Minibinder design against a SpoU-type methyltransferase

The target was a tRNA/rRNA methyltransferase SpoU type domain-containing protein from Thermoproteota, possibly a single domain of it. Its site was a mostly helical surface, with nonpolar and aromatic side chains bordered by polar and charged ones. All structures and outcomes here were computed, and none was tested by experiment.

Target sequence: MNLSVIFYHPKNPQNLHDVAALAASLRARLYVVPRPGVDYKLEMLQGRLRSRLVMVGSLAEAVDRIGDANYIVLETYGNKYLHEVKMEGDSIVLVIGAEDYGIPPSLLEALKRPVTVAKIPTAVQGMSYNVAASLAMALYEVYRRLRAGSP

Starting minibinder, 91 residues: NDFFDFDDEDGKDVKSFLGLVEVLEDLIVLMKKSPSKDAKKLLKAVMKIIEKRFKKIMKSSDEEIKKQAKSAYKSIKKAADAMEAALDEDD

Co-folded model of the target and the binder:
């Protein structure tokens, strides 16, 4: 099982650093599509985390580099909850978007590979406040399913 | 109304912190059912992020926000330390 994370257009360097730490905790490769004009202060990121981070020019480039995988986009406009999404195959890619504008649906429609757009349910208040919280929930769901479905 | 992916502004740091605390509470409940080394790694990573955001909130001059954050942090720290200890026993 391969696990990758794509972070599209991070705005806040702190969020990128948090996402890097979360991805590394489960040995996931982190692809970042940088937002023009943002200094992510990568010199302040621990070298172990920085070495697992791949900068790419676009979402399409990240998808091309990863190849065949189950692509799951975490967005509020998804018509399925994450726990309803099938997580089959040897490779799973979690895609998270910009803190302020997410991932435009037209960008997803332009990809040459199918993606599943999923939303994360919240018990009371919603998880839309923080990309790190959303990613942590998604990573746990992947982990839970790997344990349940591992042959 | 919940808005997805707000900018990092005053007040939003507290909502972000509380959201992470809620997530870790949920994760701990689920990790008790399925302990593993991967669960421990994720637990520690989330808790480190919570600690970092907590420290940022404590630099705020708003005493009401600090009080709320201290209460949530104390509770989740206790739960996380207990869960980590339980996960260590399985090693």
């Amino acid at each position: 099982m391969n696990l990758s994370v794509i972070f599209y257009h991070p705005k806040n360097p702190q969020n990128l650093h948090d996402v890097a730490a979360l991805a590394a905790s489960l040995r996931a490769r982190l692809y970042v599509v940088p937002r023009p004009g943002v200094d992510y202060k990568l010199e302040m990121l621990q070298g172990r985390l920085r070495s697992r981070l791949v900068m790419v020019g676009s979402l399409a480039e990240a998808v091309d580099r990863i190849g065949d995988a189950n692509y799951i986009v975490l967005e509020t406009y998804g018509n399925k909850y994450l726990h309803e999404v099938k997580m089959e195959g040897d490779s799973i890619v979690l895609v998270i978007g910009a803190e302020d504008y997410g991932i435009p649906p037209s960008l997803l429609e332009a990809l040459k590979r199918p993606v599943t757009v999923a939303k994360i349910p919240t018990a009371v208040q919603g998880m839309s406040y923080n990309v790190a919280a959303s990613l942590a929930m998604a990573l746990y769901e992947v982990y839970r399913r790997l344990r349940a479905g591992s042959p | 109304n919940d808005f997805f992916d707000f900018d990092d502004e005053d007040g939003k740091d507290v909502k972000s912190f509380l959201g992470l605390v809620e997530v870790l509470e949920d994760l701990i409940v689920l990790m008790k059912k399925s302990p593993s080394k991967d669960a421990k790694k994720l637990l520690k990573a989330v808790m480190k992020i919570i600690e970092k955001r907590f420290k940022k909130i404590m630099k705020s001059s708003d005493e009401e926000i600090k009080k709320q954050a201290k209460s949530a942090y104390k509770s989740i720290k206790k739960a996380a330390d207990a869960m980590e200890a339980a996960l260590d026993e399985d090693d």

The binder began with its first helix against target Y129, N130, A132, A133, M137 and Y140, and its second running from target Y143 past L26 and L22 to D18. Each design was made from the best design so far and compared with it. Substitution positions are always the binder's.

The first design changed I to L at position 49, and computed binding went down. Both side chains packed on target D18 and L22, but the pose shifted and binder R53 lost its hydrogen bond to target N15. Isoleucine's branching may have fitted this part of the second helix better.

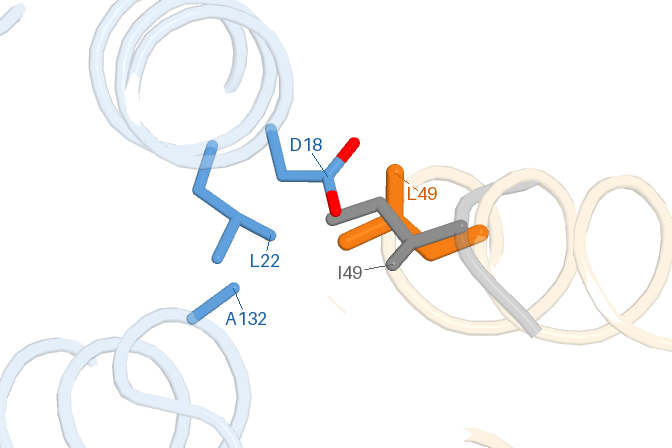
I to L at position 49 near target D18, L22 and A132, with the old side chain gray, the new one orange and target residues blue. Each close-up shows one of several predicted models, with close polar atoms joined by dashes; the text counts only contacts that most of the models share.

With A to R at position 39, computed binding also fell. The alanine had grazed target Y143, and the arginine only brushed target Y140 and R144, possibly bringing like charges together. Binder L20 also lost its packing on target A132.

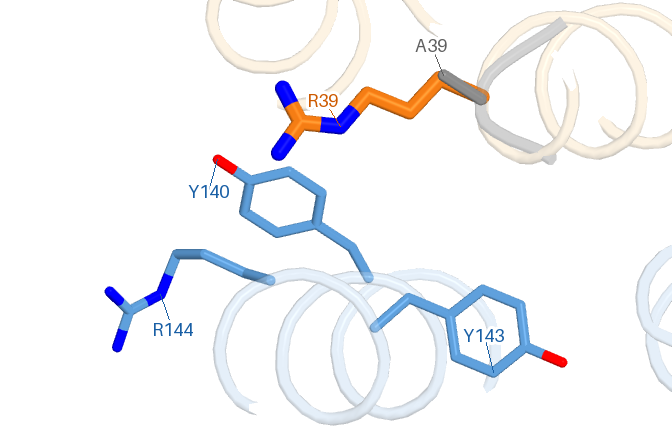
A to R at position 39, with target Y140, Y143 and R144.

Substituting L to F at position 27 lowered computed binding. The ring packed on target Y140 as the leucine had, but the pose moved, suggesting that an aromatic was awkward to accommodate here.

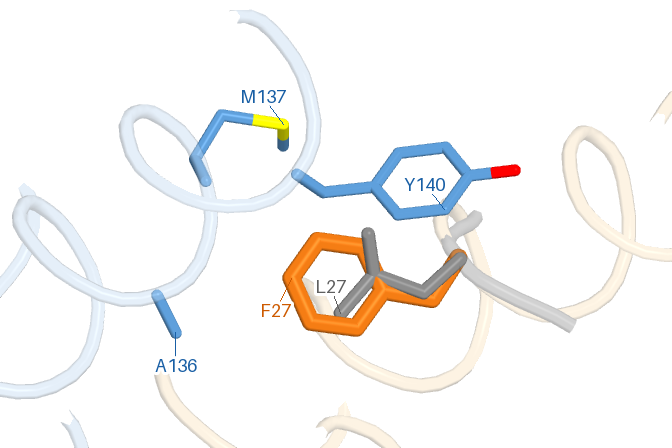
L to F at position 27, with target A136, M137 and Y140.

One design combined F to N at position 4, D to W at 5, A to M at 39 and L to P at 42, and computed binding dropped sharply. Binder N4 and W5 hardly reached the target, while M39 packed on target Y143. Position 42 traded target Y140 for S25 and L26, and binder I49 lost target L22. Proline tends to disrupt helices, making it a suspect, though it was never tried alone.

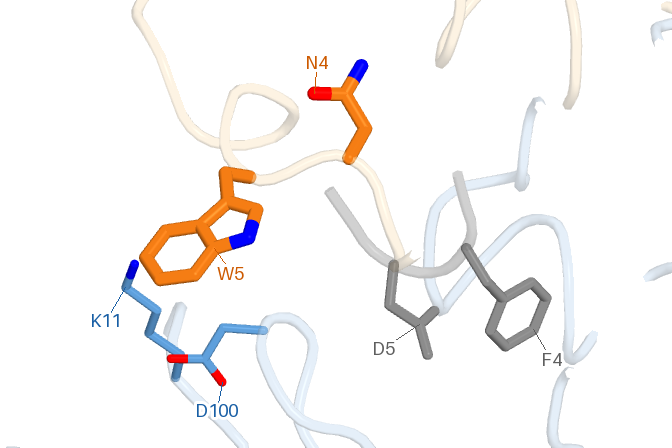
D to W at position 5 and F to N at 4, with target K11 and D100 and the old binder overlaid on the new pose.

A to Y at position 39 raised computed binding. Where alanine had scarcely reached, tyrosine packed on target Y140 and Y143. In the shifted pose, binder L27 gained target A136, and binder D38 left target L26 and hydrogen-bonded to Y143. A neutral ring probably suited these tyrosines better than arginine had. This became the best design so far.

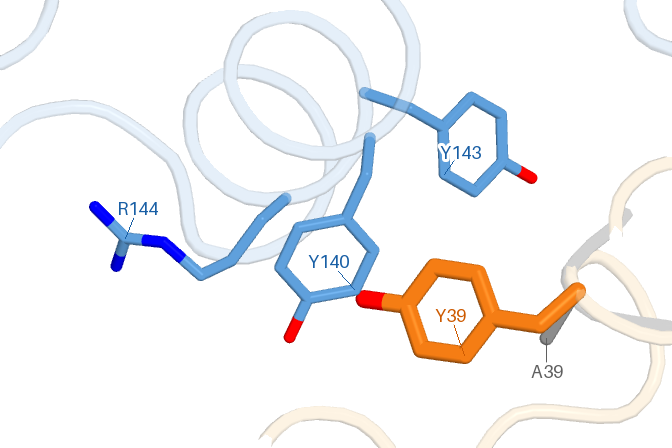
A to Y at position 39, with target Y140, Y143 and R144.

Computed binding went up again with G to Q at position 19. Glycine had only skimmed target A133, whereas glutamine packed on target Y129 and hydrogen-bonded to the backbone of N130. Its length and amide appeared to anchor the first helix to that loop, where binder S16 and V23 also gained packing. The substitution was carried forward.

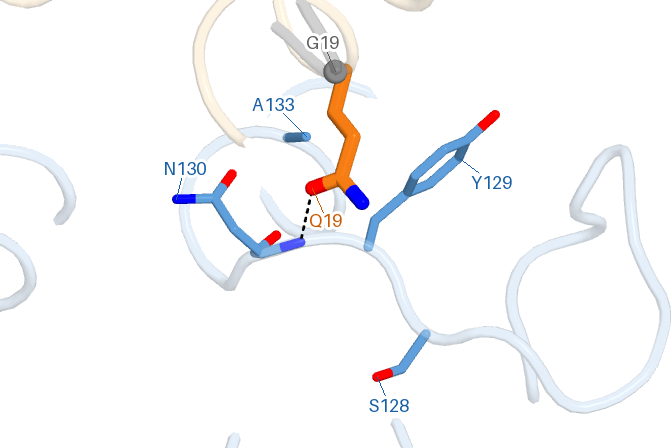
G to Q at position 19, with target S128, Y129, N130 and A133.

Together, L to I at position 30, S to T at 34, S to N at 36 and L to E at 42 sent computed binding far down. No reliable pose emerged, so the new contacts were unknown. Binder L30 had packed on target Y140, and L42 on target L26 and Y140. A charge in that nonpolar patch could have been costly, but its effect was not isolated.

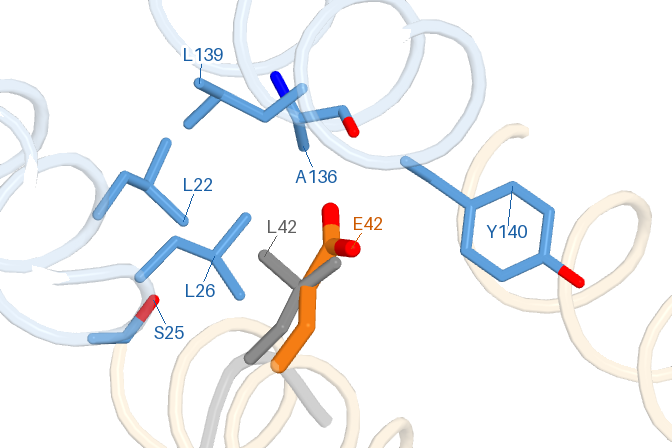
L to E at position 42, with target L22, S25, L26, A136, L139 and Y140.

D to I at position 26 left computed binding about level. The aspartate had no stable contact, and the isoleucine packed on target M137 as the pose shifted. The extra nonpolar contact brought no clear benefit and was not kept.

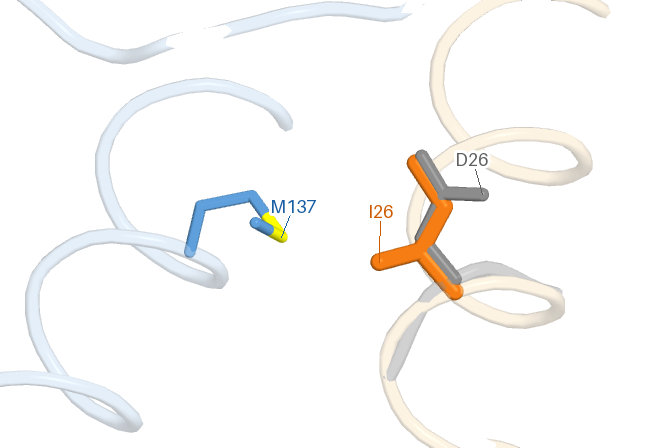
D to I at position 26, with target M137.

After S to Y at position 36, computed binding decreased. This loop serine had lightly touched target R147, and the tyrosine packed against it. The contacts did not explain the decline.

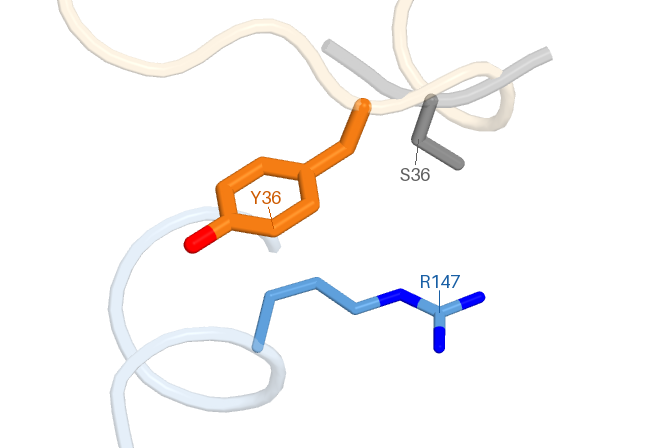
S to Y at position 36, with target R147.

The next design carried L to Y at position 27, M to V at 31, K to H at 48 and K to T at 52, and computed binding went down. Position 27 kept target Y140 but lost A136 and M137, echoing the poor result with phenylalanine. The shorter V31 of the binder no longer reached target Y140, and binder T52 lacked the lysine's salt bridge to target D18. Position 48 made no lasting contact either way. Any of these losses could have contributed.

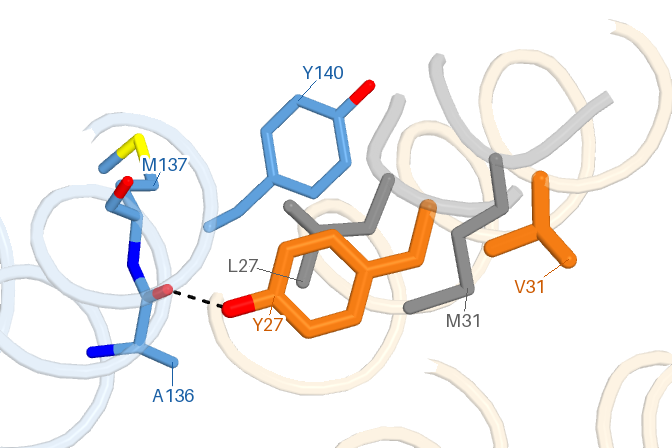
L to Y at position 27 and M to V at 31, with target A136, M137 and Y140.

F to Y at position 4 made no real difference to computed binding. Neither ring held a contact with the target, and the phenylalanine stayed.

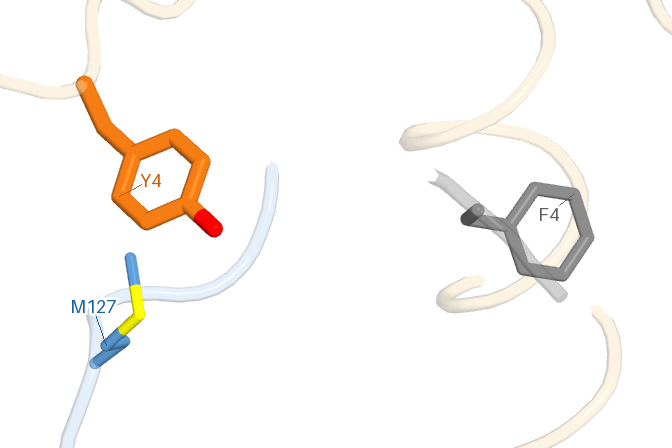
F to Y at position 4, with target M127 and the old binder overlaid on the new pose.

With V to A at position 23, L to Q at 24, L to K at 30 and D to A at 90, computed binding rose. Binder A23 still packed on target A133 and M137 but gave up Y129. Binder K30 retained the packing on target Y140 and added a backbone hydrogen bond to it. Positions 24 and 90 had no stable contact before or after. Elsewhere, binder Q19 packed on target N130, and binder D38 formed a salt bridge with target R147. The smaller alanine may have helped the helix settle, but no single substitution could be credited. This became the best design so far.

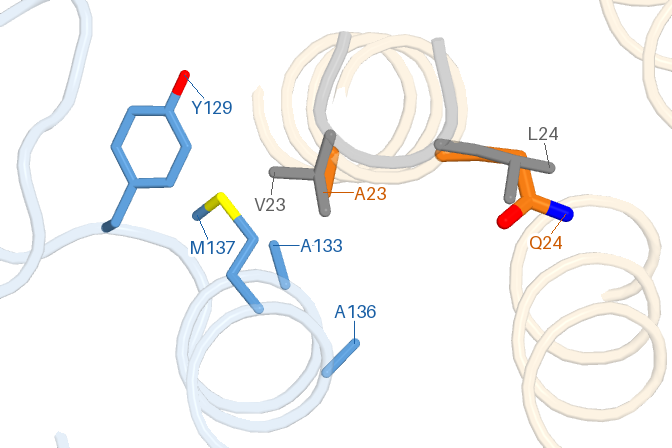
V to A at position 23 and L to Q at 24, with target Y129, A133, A136 and M137.

I to T at position 49 reduced computed binding. Threonine kept the packing on target D18 but lost L22. It branches like isoleucine but is shorter and polar, so this spot seemed to need nonpolar reach as well as shape.

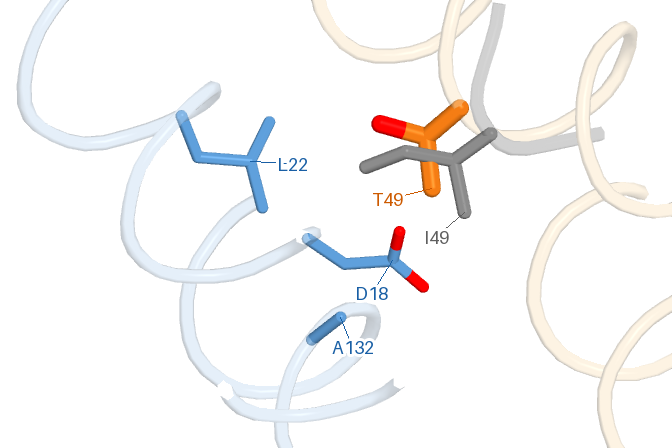
I to T at position 49, with target D18, L22 and A132.

Computed binding held steady with A to T at position 80. Neither residue, in the binder's third helix, engaged the target, and the alanine was retained.

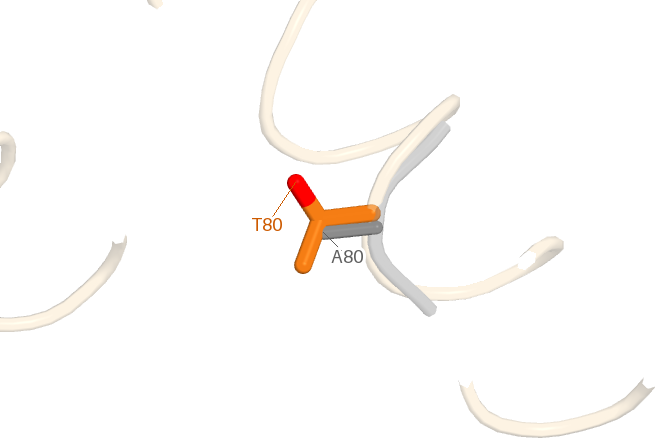
A to T at position 80, with no target residue near enough to draw.

A design with F to L at position 3, S to L at 36, D to Y at 38 and I to F at 49 took computed binding down steeply. The binder adopted a different pose, with its L3 on target R48, its L36 on target P121, T122 and A123, and its F49 on target L26, Y140 and Y143. Position 38 left target Y143 and R147 for H83 and E141. Losing the aspartate's polar contacts and enlarging position 49 were both plausible causes.

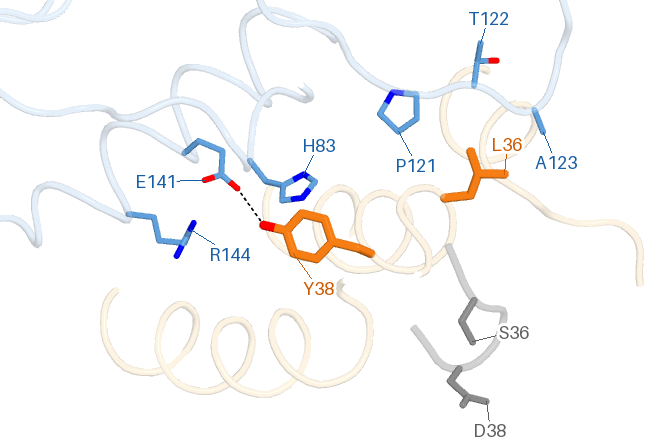
D to Y at position 38 and S to L at 36, with target H83, P121, T122, A123, E141 and R144 and the old binder overlaid on the new pose.

F to W at position 3 left computed binding essentially unchanged. Tryptophan packed on target P13, Q14 and K41, where phenylalanine had made no stable contact, but this added no evident advantage and was not kept.

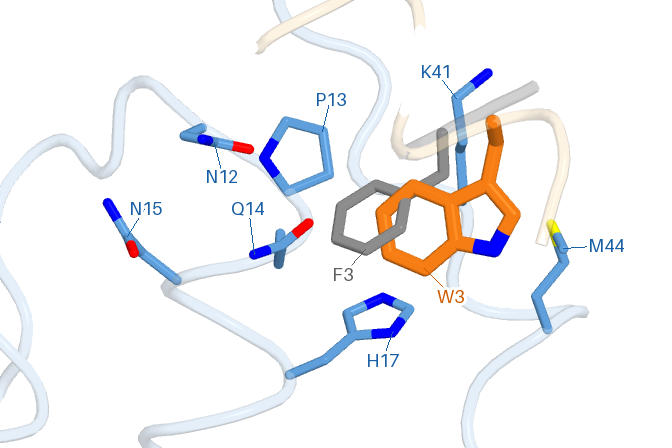
F to W at position 3, with target N12, P13, Q14, N15, H17, K41 and M44.

The best design overall differed from the start by Q19, A23, Q24, K30, Y39 and A90 in the binder. Its computed binding was far above the start's, and its interface was predicted with confidence.

Final sequence: NDFFDFDDEDGKDVKSFLQLVEAQEDLIVKMKKSPSKDYKKLLKAVMKIIEKRFKKIMKSSDEEIKKQAKSAYKSIKKAADAMEAALDEAD

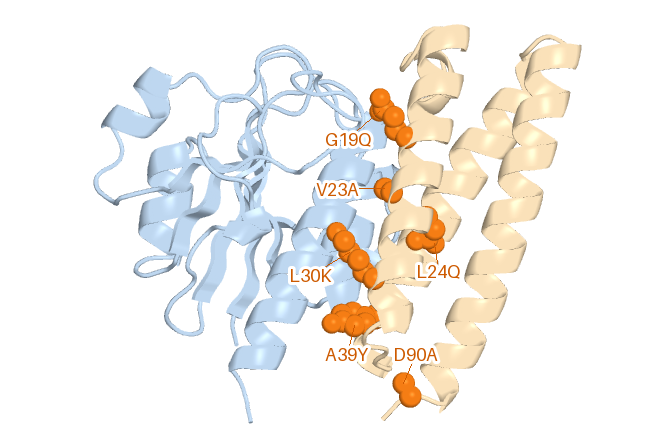
The final complex, with the target pale blue, the binder pale orange and side chains that differ from the start as orange spheres.

The predictions favored a binder that surrounded target Y140, using leucines at positions 27 and 42, methionine at 31, lysine at 30 and a tyrosine at 39 that also reached target Y143. Along the first helix, they favored glutamine at 19 for the target's Y129 and N130 loop, with binder L20 and A23 over target A133. Along the second, they favored isoleucine at 49 against target L22, flanked by complementary charges: binder D38 for target R147, and binder K52 and R53 for target D18.

The substitutions to avoid on these predictions were aromatics at position 27, arginine at 39, tyrosine at 36, and leucine or threonine at 49. Proline or glutamate at 42 and replacements of binder D38 or K52 were also suspect, though seen only in combinations. Extra packing from positions 3 and 26 gave no clear computed gain.